# Substitutions in a nanobody directed at a HopJ type III effector

The site on the bacterial HopJ type III effector protein poses a mixed chemical problem. Hydrophobic side chains lie among amides and charges on helices and an adjoining loop, so a nanobody must cover nonpolar surface while satisfying the polar groups it buries. All structures here were modeled, and every binding outcome is a prediction drawn from them, not a measurement.

Target sequence: MAHELLKRIANQEIIFSDVLTYIASQYVYTPTAFTNGNQVNEETENQGSAKVLAFAKINNLDKNQTLALFAEHYQAVLNDPNGDNHQNIRQFMHNGWDAVSFSGVVLTKK

Starting nanobody: EVQLVESGGGVVQPGRSLRLSCAASGFTFEYYPMHWVRQAPGKGLEWIGNIFVGNITNYNPSLKSLVTISRDDSTNTLYLQMNSLRAEDTAIYYCARVEYGPYRRKFDYWGKGTLVTVSS

Predicted complex (target, then binder):
Amino acid sequence: MAHELLKRIANQEIIFSDVLTYIASQYVYTPTAFTNGNQVNEETENQGSAKVLAFAKINNLDKNQTLALFAEHYQAVLNDPNGDNHQNIRQFMHNGWDAVSFSGVVLTKK
Amino acid sequence: EVQLVESGGGVVQPGRSLRLSCAASGFTFEYYPMHWVRQAPGKGLEWIGNIFVGNITNYNPSLKSLVTISRDDSTNTLYLQMNSLRAEDTAIYYCARVEYGPYRRKFDYWGKGTLVTVSS
């Protein structure tokens, strides 16, 4: 199902909020702290990124497939490579999976 | 600066196959979905398909059995394989990069195109 989601993103049929809605339809989410390169995220911070990264890991997506799940936010980063917004996207672009660590389980399959 | 250069067009007999190339430069090619679009004489633009990161492809349903899109991120090259060509496939073929936007395609860079003529 992750590949169908990626196909729809590639075809510009869905936006980031649709990605999150899809994840919520398949998984129970638990607020969870995580680190991603230099970005330290508390369990109350950047939980959209927590959901996307956890979903991508469960589905064995590579770095570029994972970045695509951020949809228009990924494009915003690509359009402003020297910017400071969307730090979880930027850190993941630089470091990939090796620098991502969750403090617990973010998503549990329904 | 972003540049897209199509190549591989020319005159080809009906029933033959042809592979077009698109050389990309000036951006991080592997991060972008890439598209093929064509325009036959006297007609509007027809979307052929795209290829996204991780080699995820989408095709125009009317062309799906006739074409294959691939990419080589190590050489920044996009490909279009066309089989069993017909006179109706005579067109200028373009590669394009899309800017992400909700629910619409906005191509922000186009190549200059390569002409394919299927001569009966």
């Amino acid at each position: 199902m992750a590949h169908e989601l990626l196909k729809r993103i590639a075809n510009q049929e869905i936006i980031f909020s649709d990605v999150l809605t899809y994840i919520a339809s398949q998984y129970v989410y638990t607020p969870t702290a995580f680190t991603n390169g230099n970005q330290v995220n508390e369990e109350t911070e950047n939980q959209g990124s927590a959901k996307v990264l956890a979903f991508a890991k469960i589905n064995n997506l590579d770095k570029n497939q994972t970045l695509a799940l951020f949809a228009e936010h990924y494009q915003a980063v690509l359009n402003d490579p020297n910017g400071d917004n969307h730090q979880n996207i930027r850190q993941f672009m630089h470091n990939g999976w090796d620098a991502v660590s969750f403090s617990g389980v973010v998503l549990t399959k329904k | 600066e972003v540049q897209l250069v199509e190549s591989g067009g020319g005159v080809v007999q009906p029933g033959r196959s042809l592979r077009l190339s698109c050389a990309a430069s000036g951006f991080t090619f592997e991060y972008y979905p890439m598209h093929w679009v064509r325009q036959a004489p006297g007609k509007g633009l027809e979307w052929i398909g795209n290829i996204f990161v991780g080699n995820i492809t989408n095709y125009n349903p009317s062309l799906k059995s006739l074409v294959t899109i691939s990419r080589d991120d190590s050489t920044n090259t996009l490909y279009l394989q066309m089989n069993s060509l017909r006179a109706e496939d005579t067109a200028i073929y373009y590669c394009a990069r899309v800017e992400y936007g909700p629910y619409r395609r906005k191509f922000d860079y186009w190549g200059k195109g390569t002409l394919v003529t299927v001569s009966s």

Residues are numbered sequentially along each chain, not by an antibody scheme. Each variant was made from the running best, initially the starting nanobody, and compared with it.

## Y100→I

In CDR3, Y100 lay against target Q75 and hydrogen-bonded to it through the backbone. With isoleucine, predicted binding was reduced. The variant could not be placed reliably on the target, leaving the cause unclear.

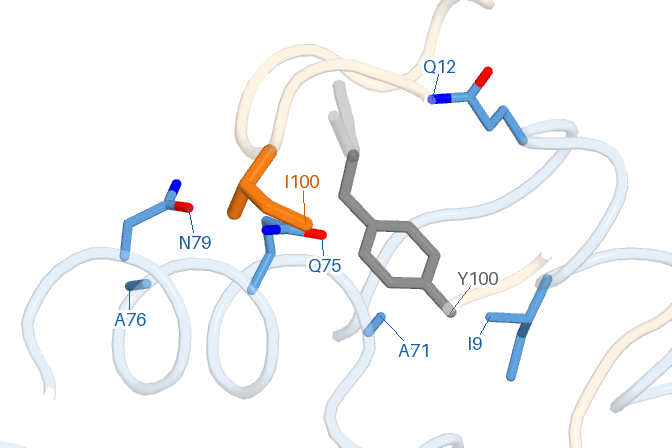
Y100→I overlaid on the earlier pose near target Q75, with the old side chain gray, the new one orange and target residues blue. Each close-up shows one of several predicted models, with close polar atoms joined by dashes; the description keeps to bonds found in a majority of the models.

## G54→Y

Tyrosine replaced G54 of CDR2, which only grazed target Q65. Computed binding went down sharply. No dependable pose emerged; the position may lack room for a ring or require glycine's backbone freedom.

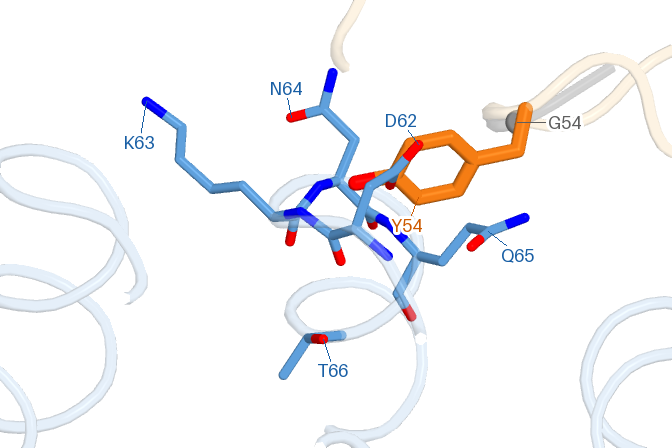
G54→Y overlaid on the earlier pose near target N64 and Q65.

## Y100→A

Alanine removed the Y100 ring from beside target Q75. By the model, this variant was far less likely to bind. Its placement was uncertain, but a methyl group may offer too little nonpolar surface here.

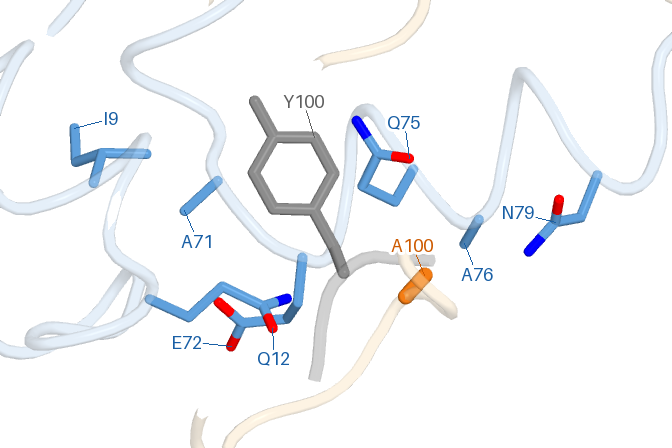
Y100→A near target A71, E72 and Q75.

## V98→S

V98 in CDR3 rested against target Q12. Serine greatly improved predicted binding and entered the running best.

S98 only brushed target A10 and Q12, but contacts shifted elsewhere. Binder Y100 traded packing against target Q75 for A68 and A71, binder V53 reached target Q65, and binder Y31 left target Y74. Removing the branched valine probably let the loops settle differently.

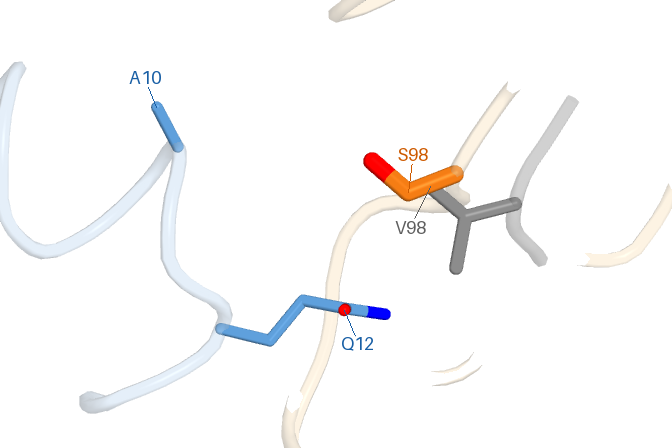
V98→S beside target A10 and Q12.

## N50→D

N50 in CDR2 hydrogen-bonded to target N11. With aspartate, computed binding fell steeply. The bond disappeared, leaving marginal contact with target A10 and N11. The likely cost was placing a charge at the interface while losing the amide's ability to donate hydrogen bonds.

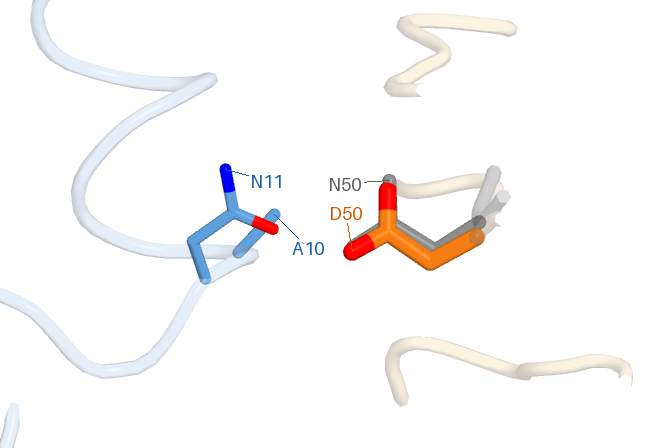
N50→D beside target A10 and N11.

## E30→F

Phenylalanine replaced E30 of CDR1, a hydrogen-bond partner of target N64. Predicted binding was reduced. The ring leaned on N64, and binder P33 gained contact with target A10, but this packing apparently did not repay the lost polar interaction.

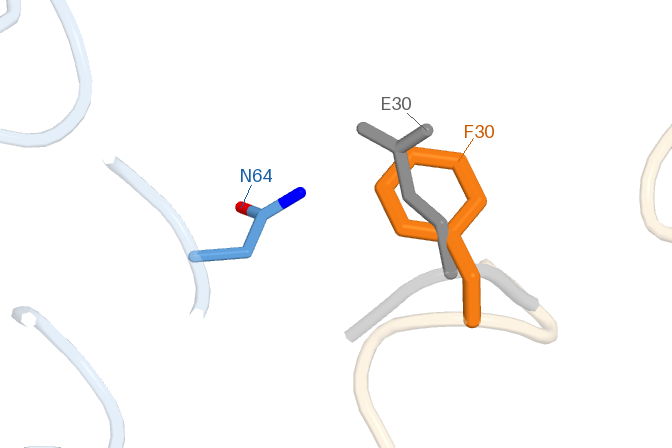
E30→F beside target N64.

## G101→S

G101 in CDR3 lightly contacted target Q12, I14 and E72. Serine made binding less likely in the model. Its backbone hydrogen-bonded to Q12, while binder Y103 and R105 lost their backbone bonds to that residue, suggesting that the local gain disturbed the rest of the loop.

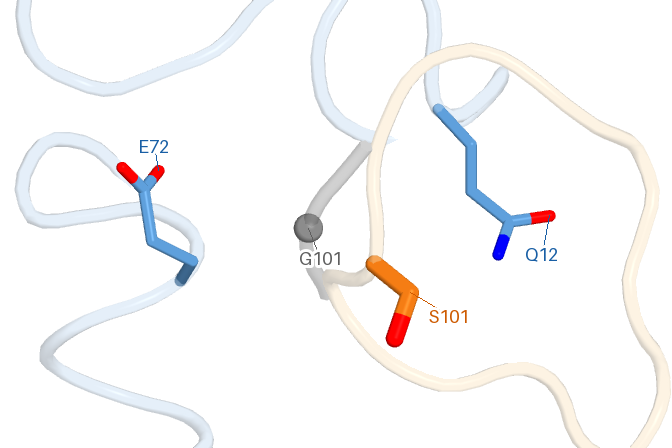
G101→S near target Q12 and E72.

## Y100→I with S98 present

Binder Y100 now contacted target I9, A68, A71, Y74 and L78, with a backbone hydrogen bond to Q75. On substitution with isoleucine, computed binding went up, and the variant became the running best.

I100 kept target A71, Y74 and the Q75 bond, although binder F52 lost contact with target L6 and binder Y103 lost its backbone bond to target Q12. Only S98 distinguished this variant from the earlier, unfavorable Y100→I. Serine had plausibly repositioned the loop so that a compact aliphatic side chain fitted.

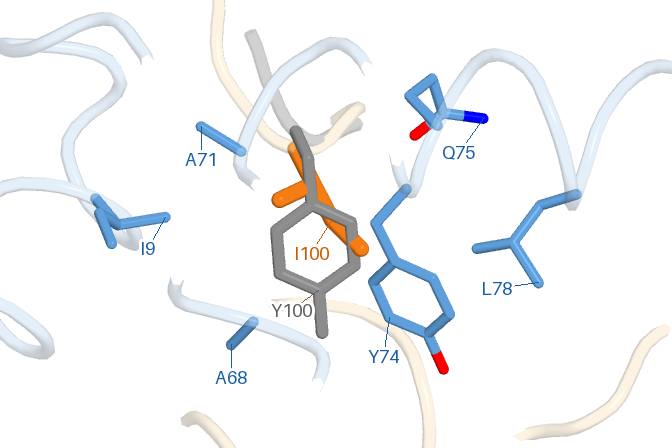
Y100→I near target A71, Y74, Q75 and L78.

## I56→Y

I56 in CDR2 lay across H3, L6 and K7 of a target helix. Tyrosine reduced predicted binding greatly. It touched the same residues, and binder Y103 regained its backbone bond to target Q12, so the contacts did not explain the loss.

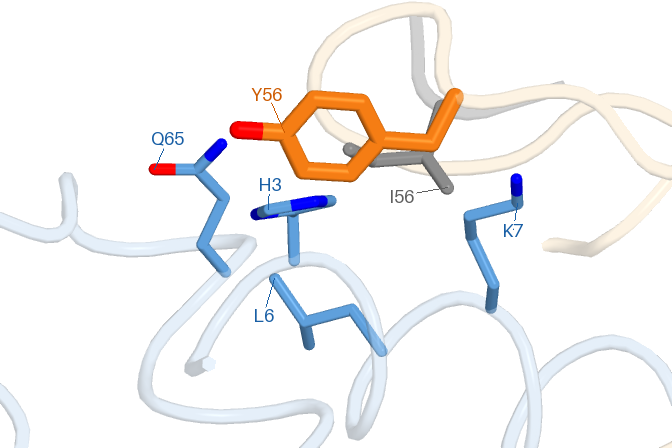
I56→Y against target H3, L6 and K7.

## G101→A

Alanine added a methyl group to binder G101, then loosely bordered by target I9, Q12, I14, A71 and E72. Predicted binding was essentially unchanged, and glycine was retained. A101 contacted Q12 and formed a main-chain hydrogen bond with E72, gains perhaps offset by lost flexibility.

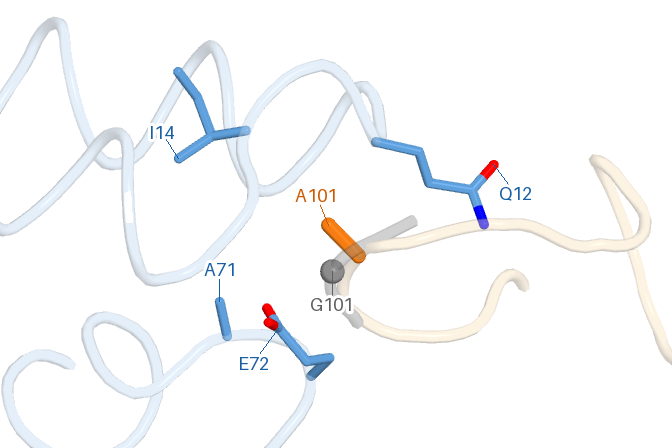
G101→A among target Q12, I14, A71 and E72.

## P102→G

P102 in CDR3 skimmed target Q12 and E13. The glycine variant was more likely to bind, by the model, and was carried forward.

G102 formed backbone-to-backbone hydrogen bonds with target E13 and I14, as did binder G101 with target I9. Binder Y103 gained packing against target D18, while binder E99 lost its backbone bond to target Q12. Replacing proline frees an amide NH and relaxes the chain, which probably allowed pairing with the target loop.

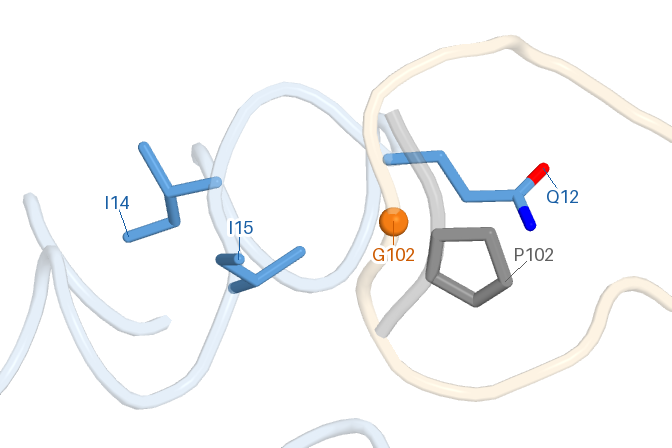
P102→G near target Q12, I14 and I15.

## N50→W

Binder N50 now hydrogen-bonded to target N11 and the backbone of A10. Computed binding went down with tryptophan. The indole contacted target K7, A10 and N11 and kept a bond to N11, but binder I56 lost K7, and binder N58 lost its bonds to K7 and N11. Its bulk seemingly displaced these neighbors, outweighing gains elsewhere, such as a bond from binder Y32 to target Q75.

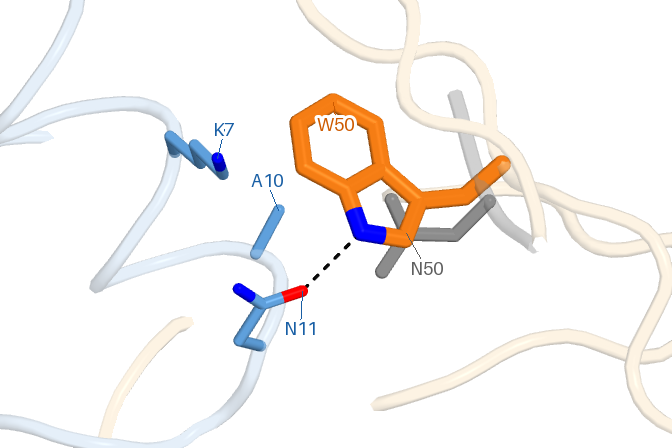
N50→W beside target K7, A10 and N11.

## G101→P

Proline replaced binder G101, whose backbone now bonded to target Q12 and the main chain of I9. Predicted binding was severely reduced. P101 touched target A71 but made neither bond, despite new backbone bonds from binder T57 and E99 to target K7 and Q12, respectively. Proline's missing NH and rigid ring were the likely causes.

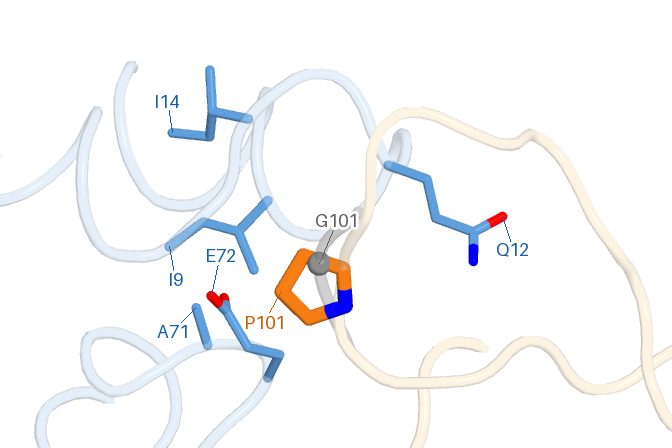
G101→P near target I9, Q12 and A71.

## G54→T

Binder G54, still at the edge of target Q65, was changed to threonine. The model rated binding much less likely and gave no trustworthy pose. Since tyrosine had behaved similarly, tight space or a glycine-specific backbone conformation seemed plausible.

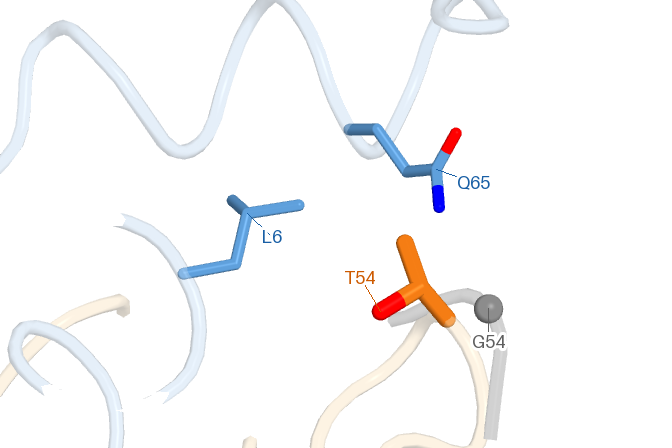
G54→T overlaid on the earlier pose near target L6 and Q65.

## I100→F

Binder I100 sat against target A71 and Y74, its backbone bonded to Q75. Phenylalanine lowered computed binding. It preserved those interactions and added packing with target I9, Q75 and L78. As with tyrosine in the S98 background, an aromatic ring reached further but apparently fitted less well.

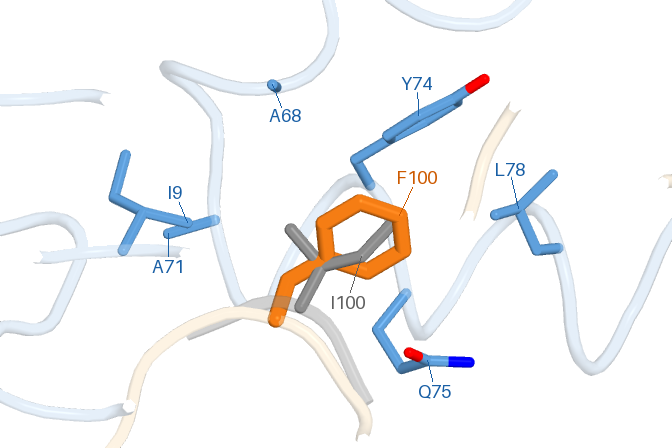
I100→F among target I9, A71, Y74, Q75 and L78.

## R104→S

R104 in CDR3 shared a main-chain hydrogen bond with target Q12. Serine left predicted binding about the same and was not kept. S104 also bonded to Q12, while binder R105 gained a salt bridge to target E13 and binder Y103 lost packing against target D18. These changes may have balanced.

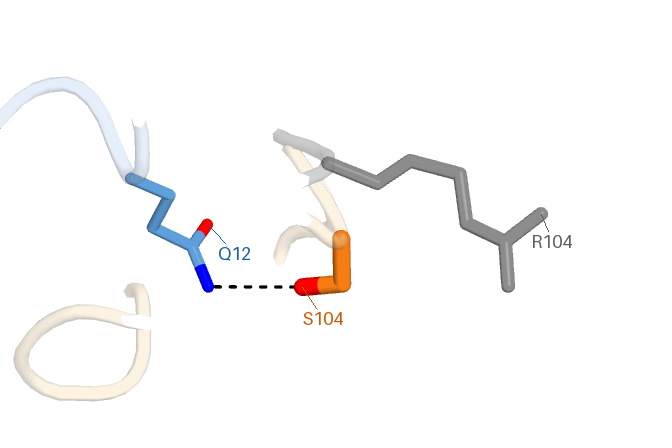
R104→S beside target Q12.

## Y31→I

Isoleucine replaced Y31 of CDR1, which touched target N64 and L78. Computed binding held roughly steady, and tyrosine stayed. I31 kept only L78; binder E30 lost its bond to target N64, and binder Y32 lost target L78. The contacts did not explain this tolerance, which also cautioned against blaming the E30→F result solely on that bond.

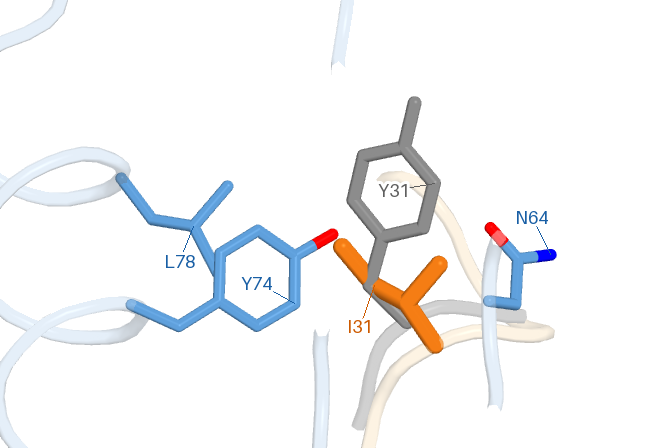
Y31→I near target N64, Y74 and L78.

## Y103→R

Y103 in CDR3 covered target E13, I14, I15 and D18 and hydrogen-bonded to D18. The arginine variant was about as likely to bind, by the model, so the running best stood. R103 contacted I15 and formed a salt bridge with D18, which presumably compensated for the lost aromatic packing.

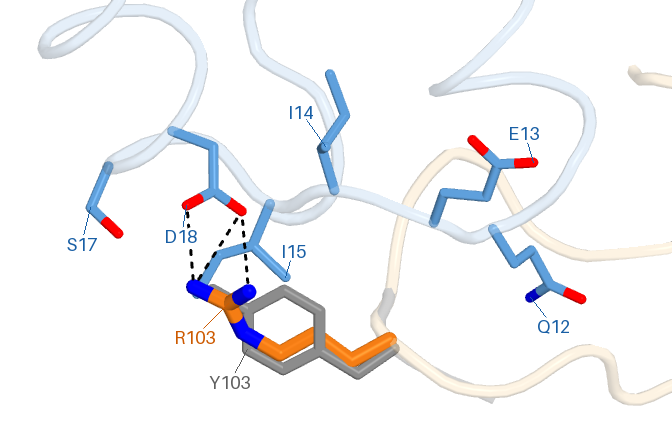
Y103→R near target E13, I14, I15 and D18.

## The resulting design

The best design carried V98→S, Y100→I and P102→G. Its predicted binding was greatly improved over the start, and its interface was modeled with confidence.

Final nanobody: EVQLVESGGGVVQPGRSLRLSCAASGFTFEYYPMHWVRQAPGKGLEWIGNIFVGNITNYNPSLKSLVTISRDDSTNTLYLQMNSLRAEDTAIYYCARSEIGGYRRKFDYWGKGTLVTVSS

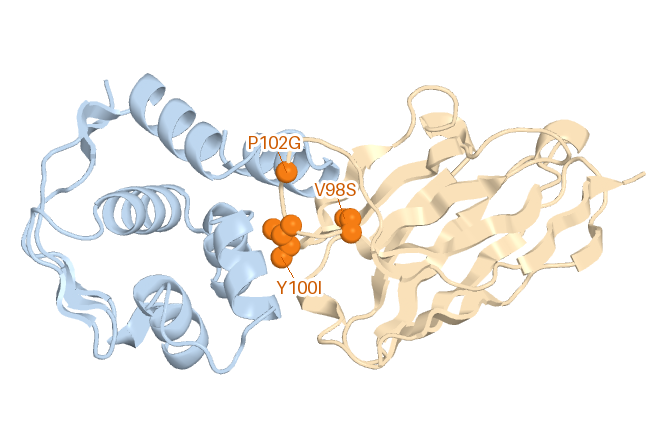
The final complex, with the target pale blue, the binder pale orange and side chains that differ from the start as orange spheres.

## What the predictions favored

In CDR3, the predictions favored a loop able to pair its backbone with target I9, E13 and I14. That meant a small serine at binder position 98, glycines at 101 and 102 and, once S98 was present, isoleucine at 100 against target A71 and Y74. Binder position 103 accepted tyrosine or arginine as a partner for target D18, while 31 and 104 tolerated the substitutions tried.

In CDR2, they favored a neutral amide at 50 facing target A10 and N11, glycine at 54, and an aliphatic residue at 56 against target H3, L6 and K7. Binder F52, V53 and N58 also lined this helix but were never varied. In CDR1, glutamate was preferred to phenylalanine at 30.

The predictions argued against proline at binder positions 101 and 102, serine at 101, aspartate or tryptophan at 50, added bulk at 54, and aromatic rings at 56 or, alongside S98, at 100. Extra contacts alone were a poor guide to computed binding.